Designing a minibinder against a Pseudomonas TonB family protein

The starting design was a helical minibinder of 71 residues, set against an energy transducer TonB family protein from an unclassified Pseudomonas.

Target: SSAPAAPAAAAVSSSASQAAKQSWQSHLLGHLARYKRYPEHARRRGIEGTSQVRFRLDGHGRVLSVALARSSGNAALDRATLAMIRRASPVPKPPAELLNGDHLEIVAPFIYNLERG

Starting design: MTKLEKLVEKLFKLFKKNPKNFDKNFKELGYKFTEKDKKILESVRKDTGFDSKEDAYWLAALWYVLQKQLN

Predicted complex (target, then binder):
Amino acid sequence: SSAPAAPAAAAVSSSASQAAKQSWQSHLLGHLARYKRYPEHARRRGIEGTSQVRFRLDGHGRVLSVALARSSGNAALDRATLAMIRRASPVPKPPAELLNGDHLEIVAPFIYNLERG
Amino acid sequence: MTKLEKLVEKLFKLFKKNPKNFDKNFKELGYKFTEKDKKILESVRKDTGFDSKEDAYWLAALWYVLQKQLN
Repeated sequence: SSAPAAPAAAAVSSSASQAAKQSWQSHLLGHLARYKRYPEHARRRGIEGTSQVRFRLDGHGRVLSVALARSSGNAALDRATLAMIRRASPVPKPPAELLNGDHLEIVAPFIYNLERG
Repeated sequence: MTKLEKLVEKLFKLFKKNPKNFDKNFKELGYKFTEKDKKILESVRKDTGFDSKEDAYWLAALWYVLQKQLN
């Protein structure tokens, strides 16, 4: 039988490795939640949308760059999201195994919805 | 647009269409929240004070996307 072209070395990765990744994901989630704010101007005008951002982290959790991957359709929401990611630096230190060399790239949605009623 | 960005767009469209039916929307995406996932999300909500349905929706969506990227 033929071997896969790129067999994963992580085929023997431990439960501790998965736990570390999941723990970091939960800490990152909580960290970003503390910095996410609906811009007051947009909220008052009923403006909704989802900004998709791409940001890169170093091995210490510092935000090296942040860019808009997809616009929400509203510049105020987009700019607030980019600024929030910059303010959130540093984020919790990522596990070294998630780094591609010396950085980790994340694409994340930032959803701005209002519920009337 | 990358495959991940398209996934996030699909998630956004589903949640805009059905804003109050988290379980149905995630089932449509083929994702089942485990009991462990639910405990993690609840812990984050308690730790951050994110109590609104819209905040819970965003947290669940972000968790899903992170799971898809990192695992």

Binder helix 1 lay across the target's strands, helix 3 ran along a target helix, and helix 4 spanned both surfaces. There, binder Trp58 nestled among target Leu32, Ala33, Lys36, Phe110 and Ile111. Every structure and outcome here was computed, and none was measured.

1. T48F was predicted to impair binding and was dropped. In binder helix 3, the phenyl ring kept threonine's contacts with target Gly30 and Ala33 and added Arg34. However, binder Phe12 lost target Thr50 and binder Gln69 lost target Ile106, so the extra bulk may have shifted the fit elsewhere.

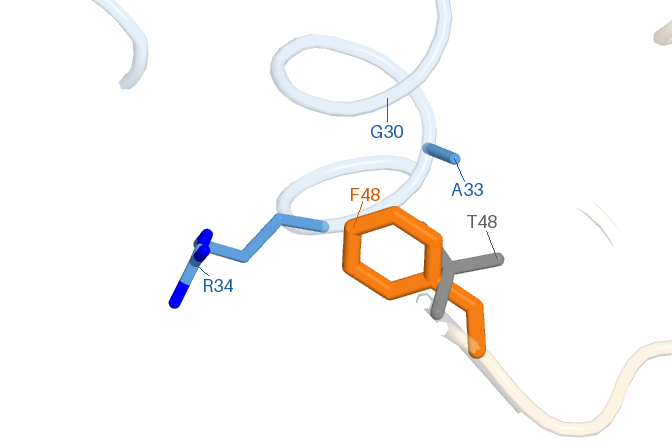
T48F beside target Gly30, Ala33 and Arg34, with the old side chain gray, the new one orange and target residues blue. These views use one predicted model apiece and draw its polar contacts as dashes; some don't hold up in repeat predictions, and the text doesn't count them.

2. F15L outperformed the start in silico and became the best design so far. In binder helix 1, phenylalanine had made no lasting target contact, whereas leucine rested against target Asn113. Binder Asp37 also gained a hydrogen bond to target Gln22. The smaller side chain perhaps let the binder settle more closely.

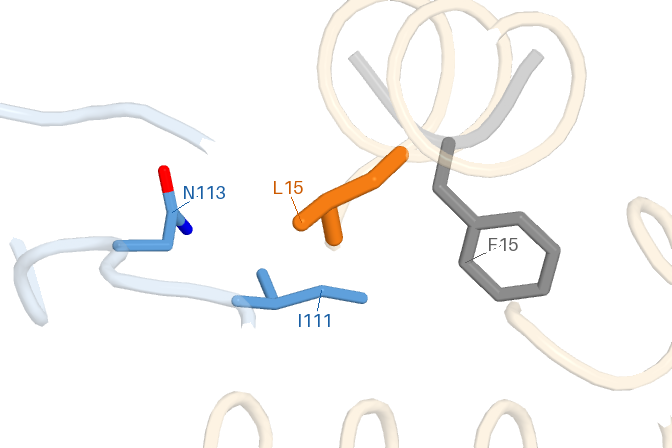
F15L with target Ile111 and Asn113.

3. F12R/D55E/A61K was predicted to bind far worse and was discarded. Binder Phe12 had covered target Gly49, Thr50 and Ile111, which arginine left behind. In helix 4, Glu55 lost a faint contact with target Lys36, while Lys61 pressed against target Ile111. Trading an aromatic ring for a charge and putting another charge beside a hydrophobic residue could both have been costly.

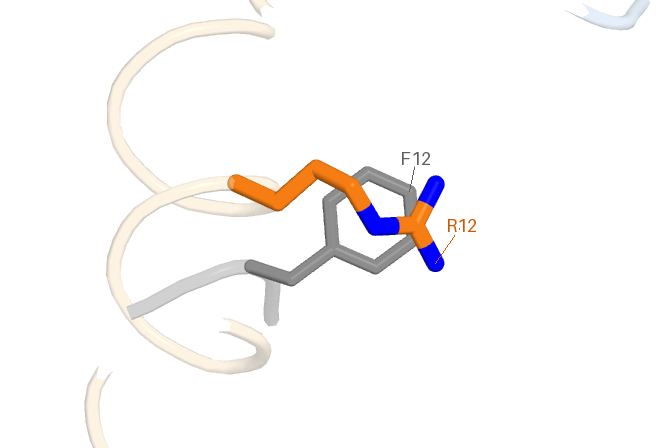
F12R, with the old binder laid onto the new pose and no target residue near enough to draw.

4. L11A/T48F underperformed by a wide margin in silico and was set aside. Binder Phe48 again spread over target Gly30, Ala33 and Arg34, while binder Leu62 lost target Ala108. Neither leucine nor alanine at position 11 held the target, so any cost there may have come from the binder's internal packing.

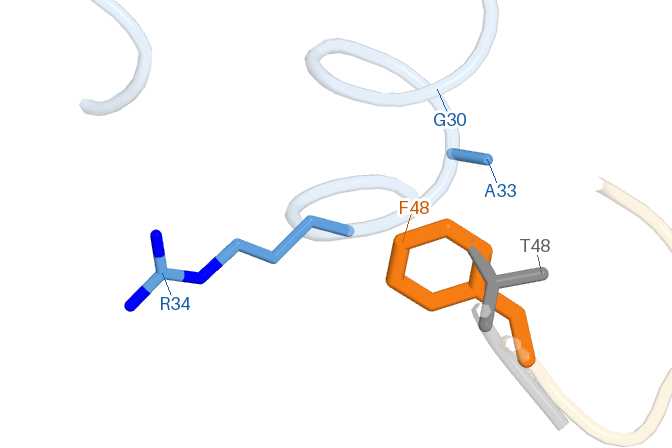
T48F with target Gly30, Ala33 and Arg34.

5. V8T/L11A/F12E was expected to hurt binding and was not kept. Binder Thr8 hydrogen-bonded to target Gln52 but gave up valine's contact with Pro109, and Ala11 remained off the interface. Binder Glu12 exchanged the ring's contacts for a salt bridge to target Arg70. The polar gains apparently did not repay the lost hydrophobic packing.

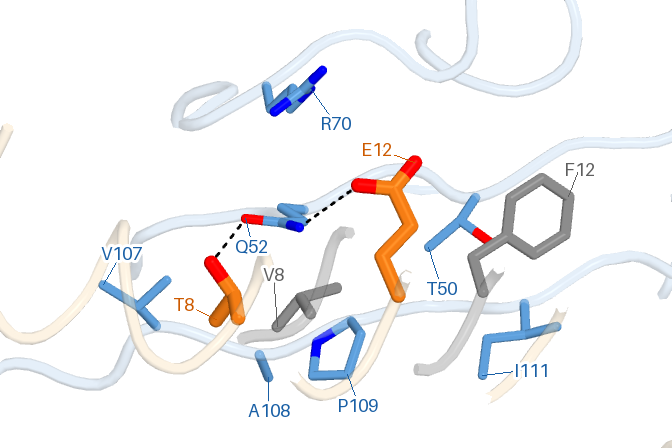
V8T and F12E with target Thr50, Gln52, Arg70, Pro109 and Ile111.

6. L59W was predicted to impair binding severely and was dropped. In binder helix 4, tryptophan retained leucine's contact with target Leu29 and reached Ala33, but binder Lys36, Asp37 and Ile40 all lost contacts with target Gln22. The indole was probably too large, displacing helix 3.

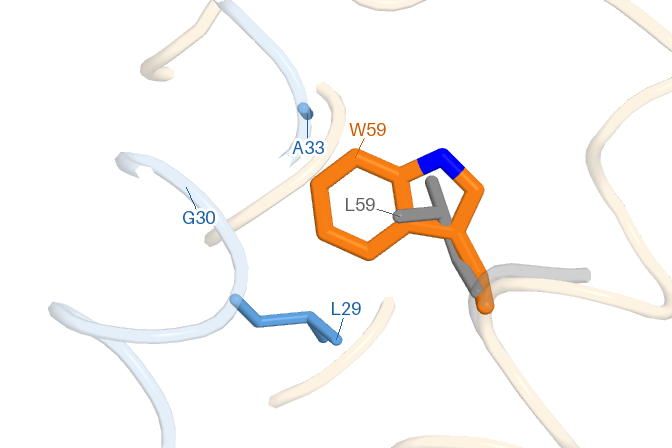
L59W with target Leu29, Gly30 and Ala33.

7. E9I/F50Y/L59P was predicted to bind much worse and went no further. The complex could not be modelled reliably, leaving the new contacts unknown. Previously, binder Glu9 had paired with target Arg70, loop residue Phe50 had met target Ala33, and Leu59 had met target Leu29. Isoleucine cannot form a salt bridge and proline disrupts helices, so either was a plausible cause.

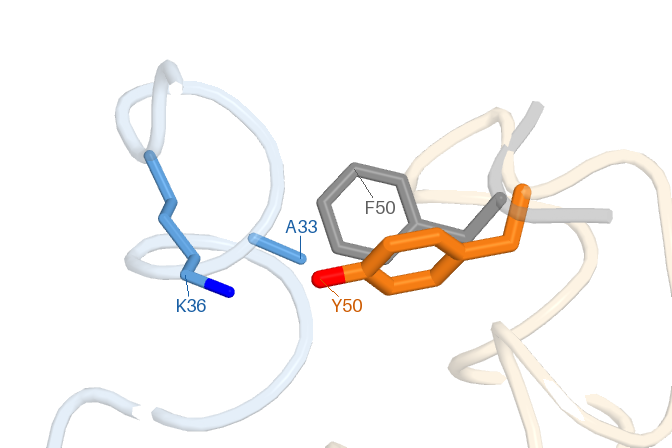
F50Y laid onto the earlier design's pose, with target Ala33 and Lys36.

8. D47E/F50I/W63Y was predicted to improve binding and became the best design so far. Binder Glu47 grazed target Arg34, which aspartate had not reached, and Ile50 only brushed target Ala33. In helix 4, Trp63 had lain against target Gln22, Gln25 and Ser26; tyrosine instead hydrogen-bonded to Gln22 and contacted Leu29. A ring with a hydroxyl may suit this partly polar patch, though no replacement was tested separately.

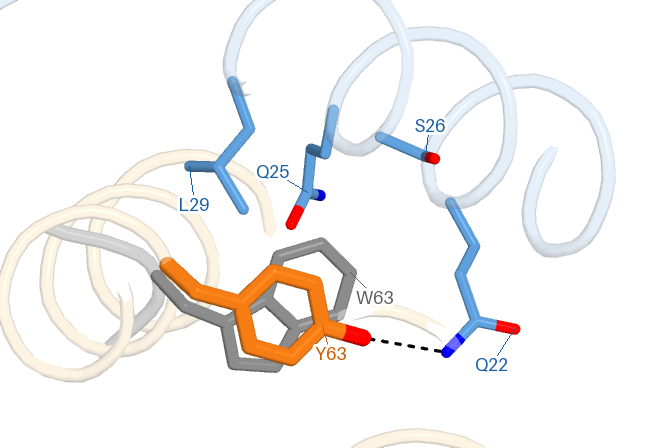
W63Y with target Gln22, Gln25, Ser26 and Leu29.

9. W58L/L59N/A60V underperformed badly in silico and was discarded. No trustworthy placement emerged. It removed binder Trp58, with its broad packing and hydrogen bond to the target Pro109 backbone, and made the Leu59 position, facing target Leu29, polar. Ala60 had been off the interface. Stripping the hydrophobic centre was the likely problem.

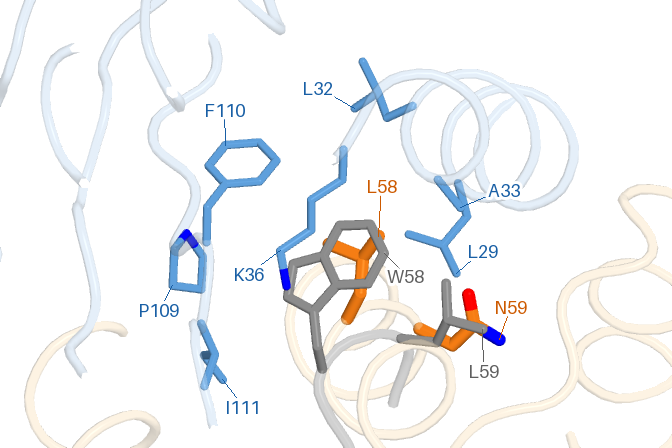
W58L and L59N with target Leu29, Leu32, Ala33, Pro109 and Phe110.

10. Y57W/L66S was expected to hurt binding and was not retained. In binder helix 4, Trp57 lost tyrosine's contact with target Ile111. Leu66 had fitted among target Gln25, Leu28 and Ile106, whereas serine offered only a hydrogen bond to Gln25. Both replacements gave up nonpolar contact, which may explain the decline.

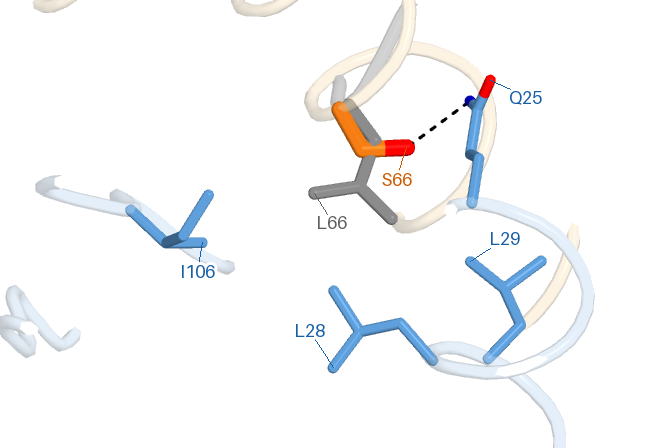
L66S with target Gln25, Leu28, Leu29 and Ile106.

11. L4I/D37V/L62M was predicted to bind far worse and was dropped. Binder Ile4 lost leucine's contact with target Val107, and Val37 lost aspartate's light touch on target Gln22. Met62 kept target Leu29 and Ala108 and added Pro109, but binder Leu15 and Lys16 lost contacts with target Asn113. These scattered changes did not single out a cause.

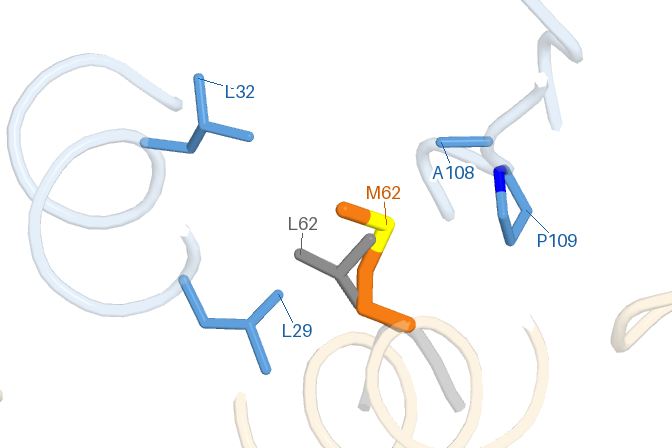
L62M with target Leu29, Leu32, Ala108 and Pro109.

12. E9Q/V44M/Q67M was predicted to impair binding sharply and was set aside. Binder Gln9 lacked the salt bridge to target Arg70, and Met67 lacked the hydrogen bond to target Gln25. In helix 3, Met44 extended beyond target Leu29 to Ser26 and Gly30, while binder Ile40 lost target Ser26. Lost polar pairing and crowding may both have contributed.

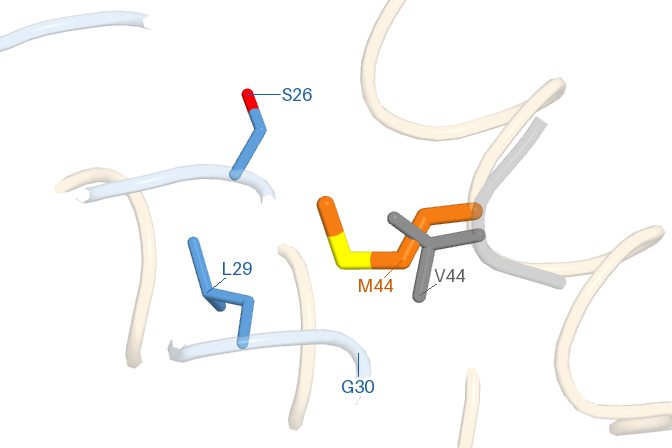
V44M with target Ser26, Leu29 and Gly30.

13. K16D underperformed in silico and was not kept. In binder helix 1, Lys16 had formed a salt bridge with target Glu48 and a hydrogen bond with Asn113. Aspartate paired with target Arg70 instead, and binder Glu5 lost contact with target Gln52. Reversing the charge seemed to pull the helix into a less favorable position.

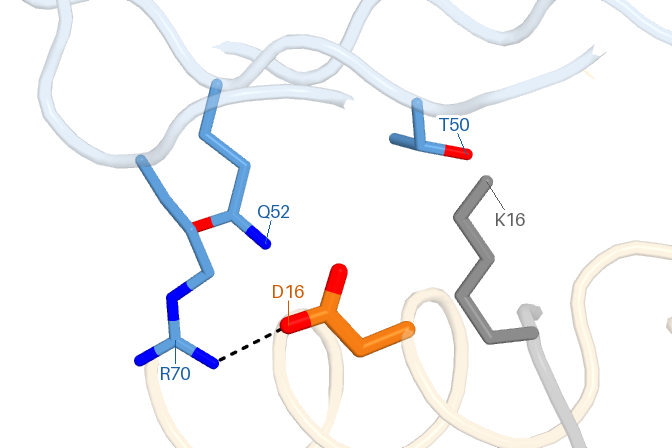
K16D, with the old binder laid onto the new pose, and target Thr50, Gln52 and Arg70.

14. K16S/D37S was predicted to bind worse and was discarded. Binder Ser16 found no lasting partner, and Ser37, like aspartate, only skimmed target Gln22. Binder Glu5 again lost target Gln52. Together with design 13, this suggested that lysine's links to target Glu48 and Asn113 helped position helix 1.

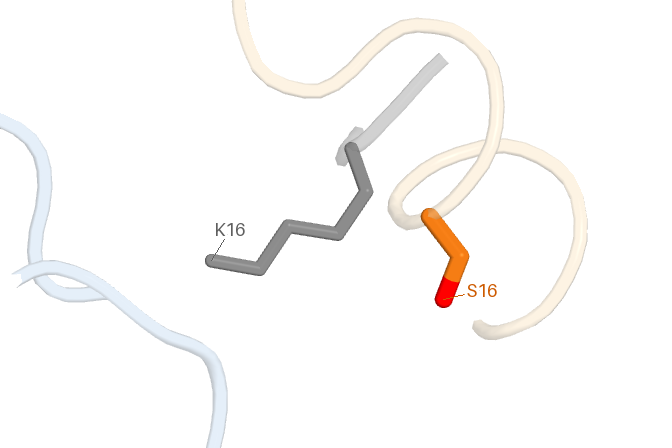
K16S, with the old binder laid onto the new pose and no target residue within drawing range.

15. V44Y was expected to hurt binding greatly and was dropped. Binder Val44 had rested on target Leu29; tyrosine added packing with Ser26 and Gly30 and hydrogen bonds to the Ser26 and His27 backbone. Yet binder Lys36 and Ile40 lost their packing with target Gln22. Like methionine, tyrosine probably took up too much room between the helices.

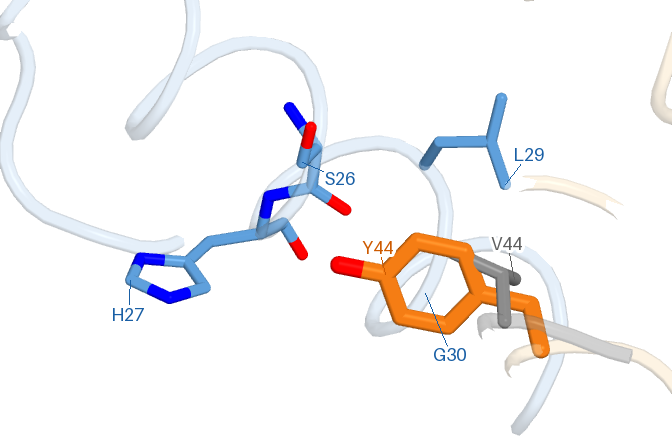
V44Y with target Ser26, His27, Leu29 and Gly30.

16. T48F/V65I was predicted to bind better and was kept. Binder Phe48 lay against target Gly30 and Arg34, giving up threonine's contact with Ala33. In helix 4, Ile65 met target Pro109 as valine had, perhaps more snugly. Phe48 had appeared in poorer designs earlier, so the gain could reflect Ile65, the intervening replacements such as nearby F50I, or their combination; the contacts did not settle this.

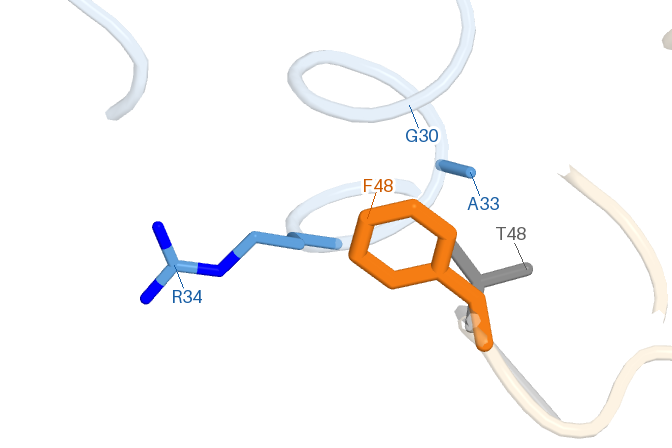
T48F with target Gly30, Ala33 and Arg34.

Design 16 was the best overall, carrying F15L/D47E/T48F/F50I/W63Y/V65I. It was predicted to bind far better than the start, with a confidently modelled interface.

Final design: MTKLEKLVEKLFKLLKKNPKNFDKNFKELGYKFTEKDKKILESVRKEFGIDSKEDAYWLAALYYILQKQLN

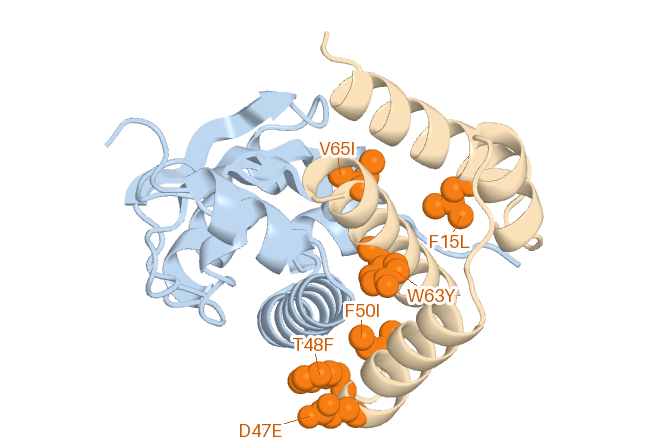
The final complex, with the target pale blue, the binder pale orange and side chains that differ from the start as orange spheres.

The predictions favored a hydrophobic centre on binder helix 4: tryptophan at 58 and leucines at 59, 62 and 66, covering the target surface from Leu28 and Leu29 to Ile106 and Phe110. On helix 1, they favored Val8 near target Pro109, Phe12 near target Ile111 and leucine over phenylalanine at 15. Around this centre, the preferred designs paired binder Glu9 with target Arg70, binder Lys16 with target Glu48, and binder Tyr63 and Gln67 with target Gln22 and Gln25, respectively. Much of this evidence came from combined replacements, and Phe48 was favored only in the final combination.

The predictions argued against bulky side chains at binder positions 44 and 59, removing the positive charge at 16, and making the hydrophobic positions polar. Added local contacts often came with poorer predicted binding when others, especially those around target Gln22 and Gln52, were lost.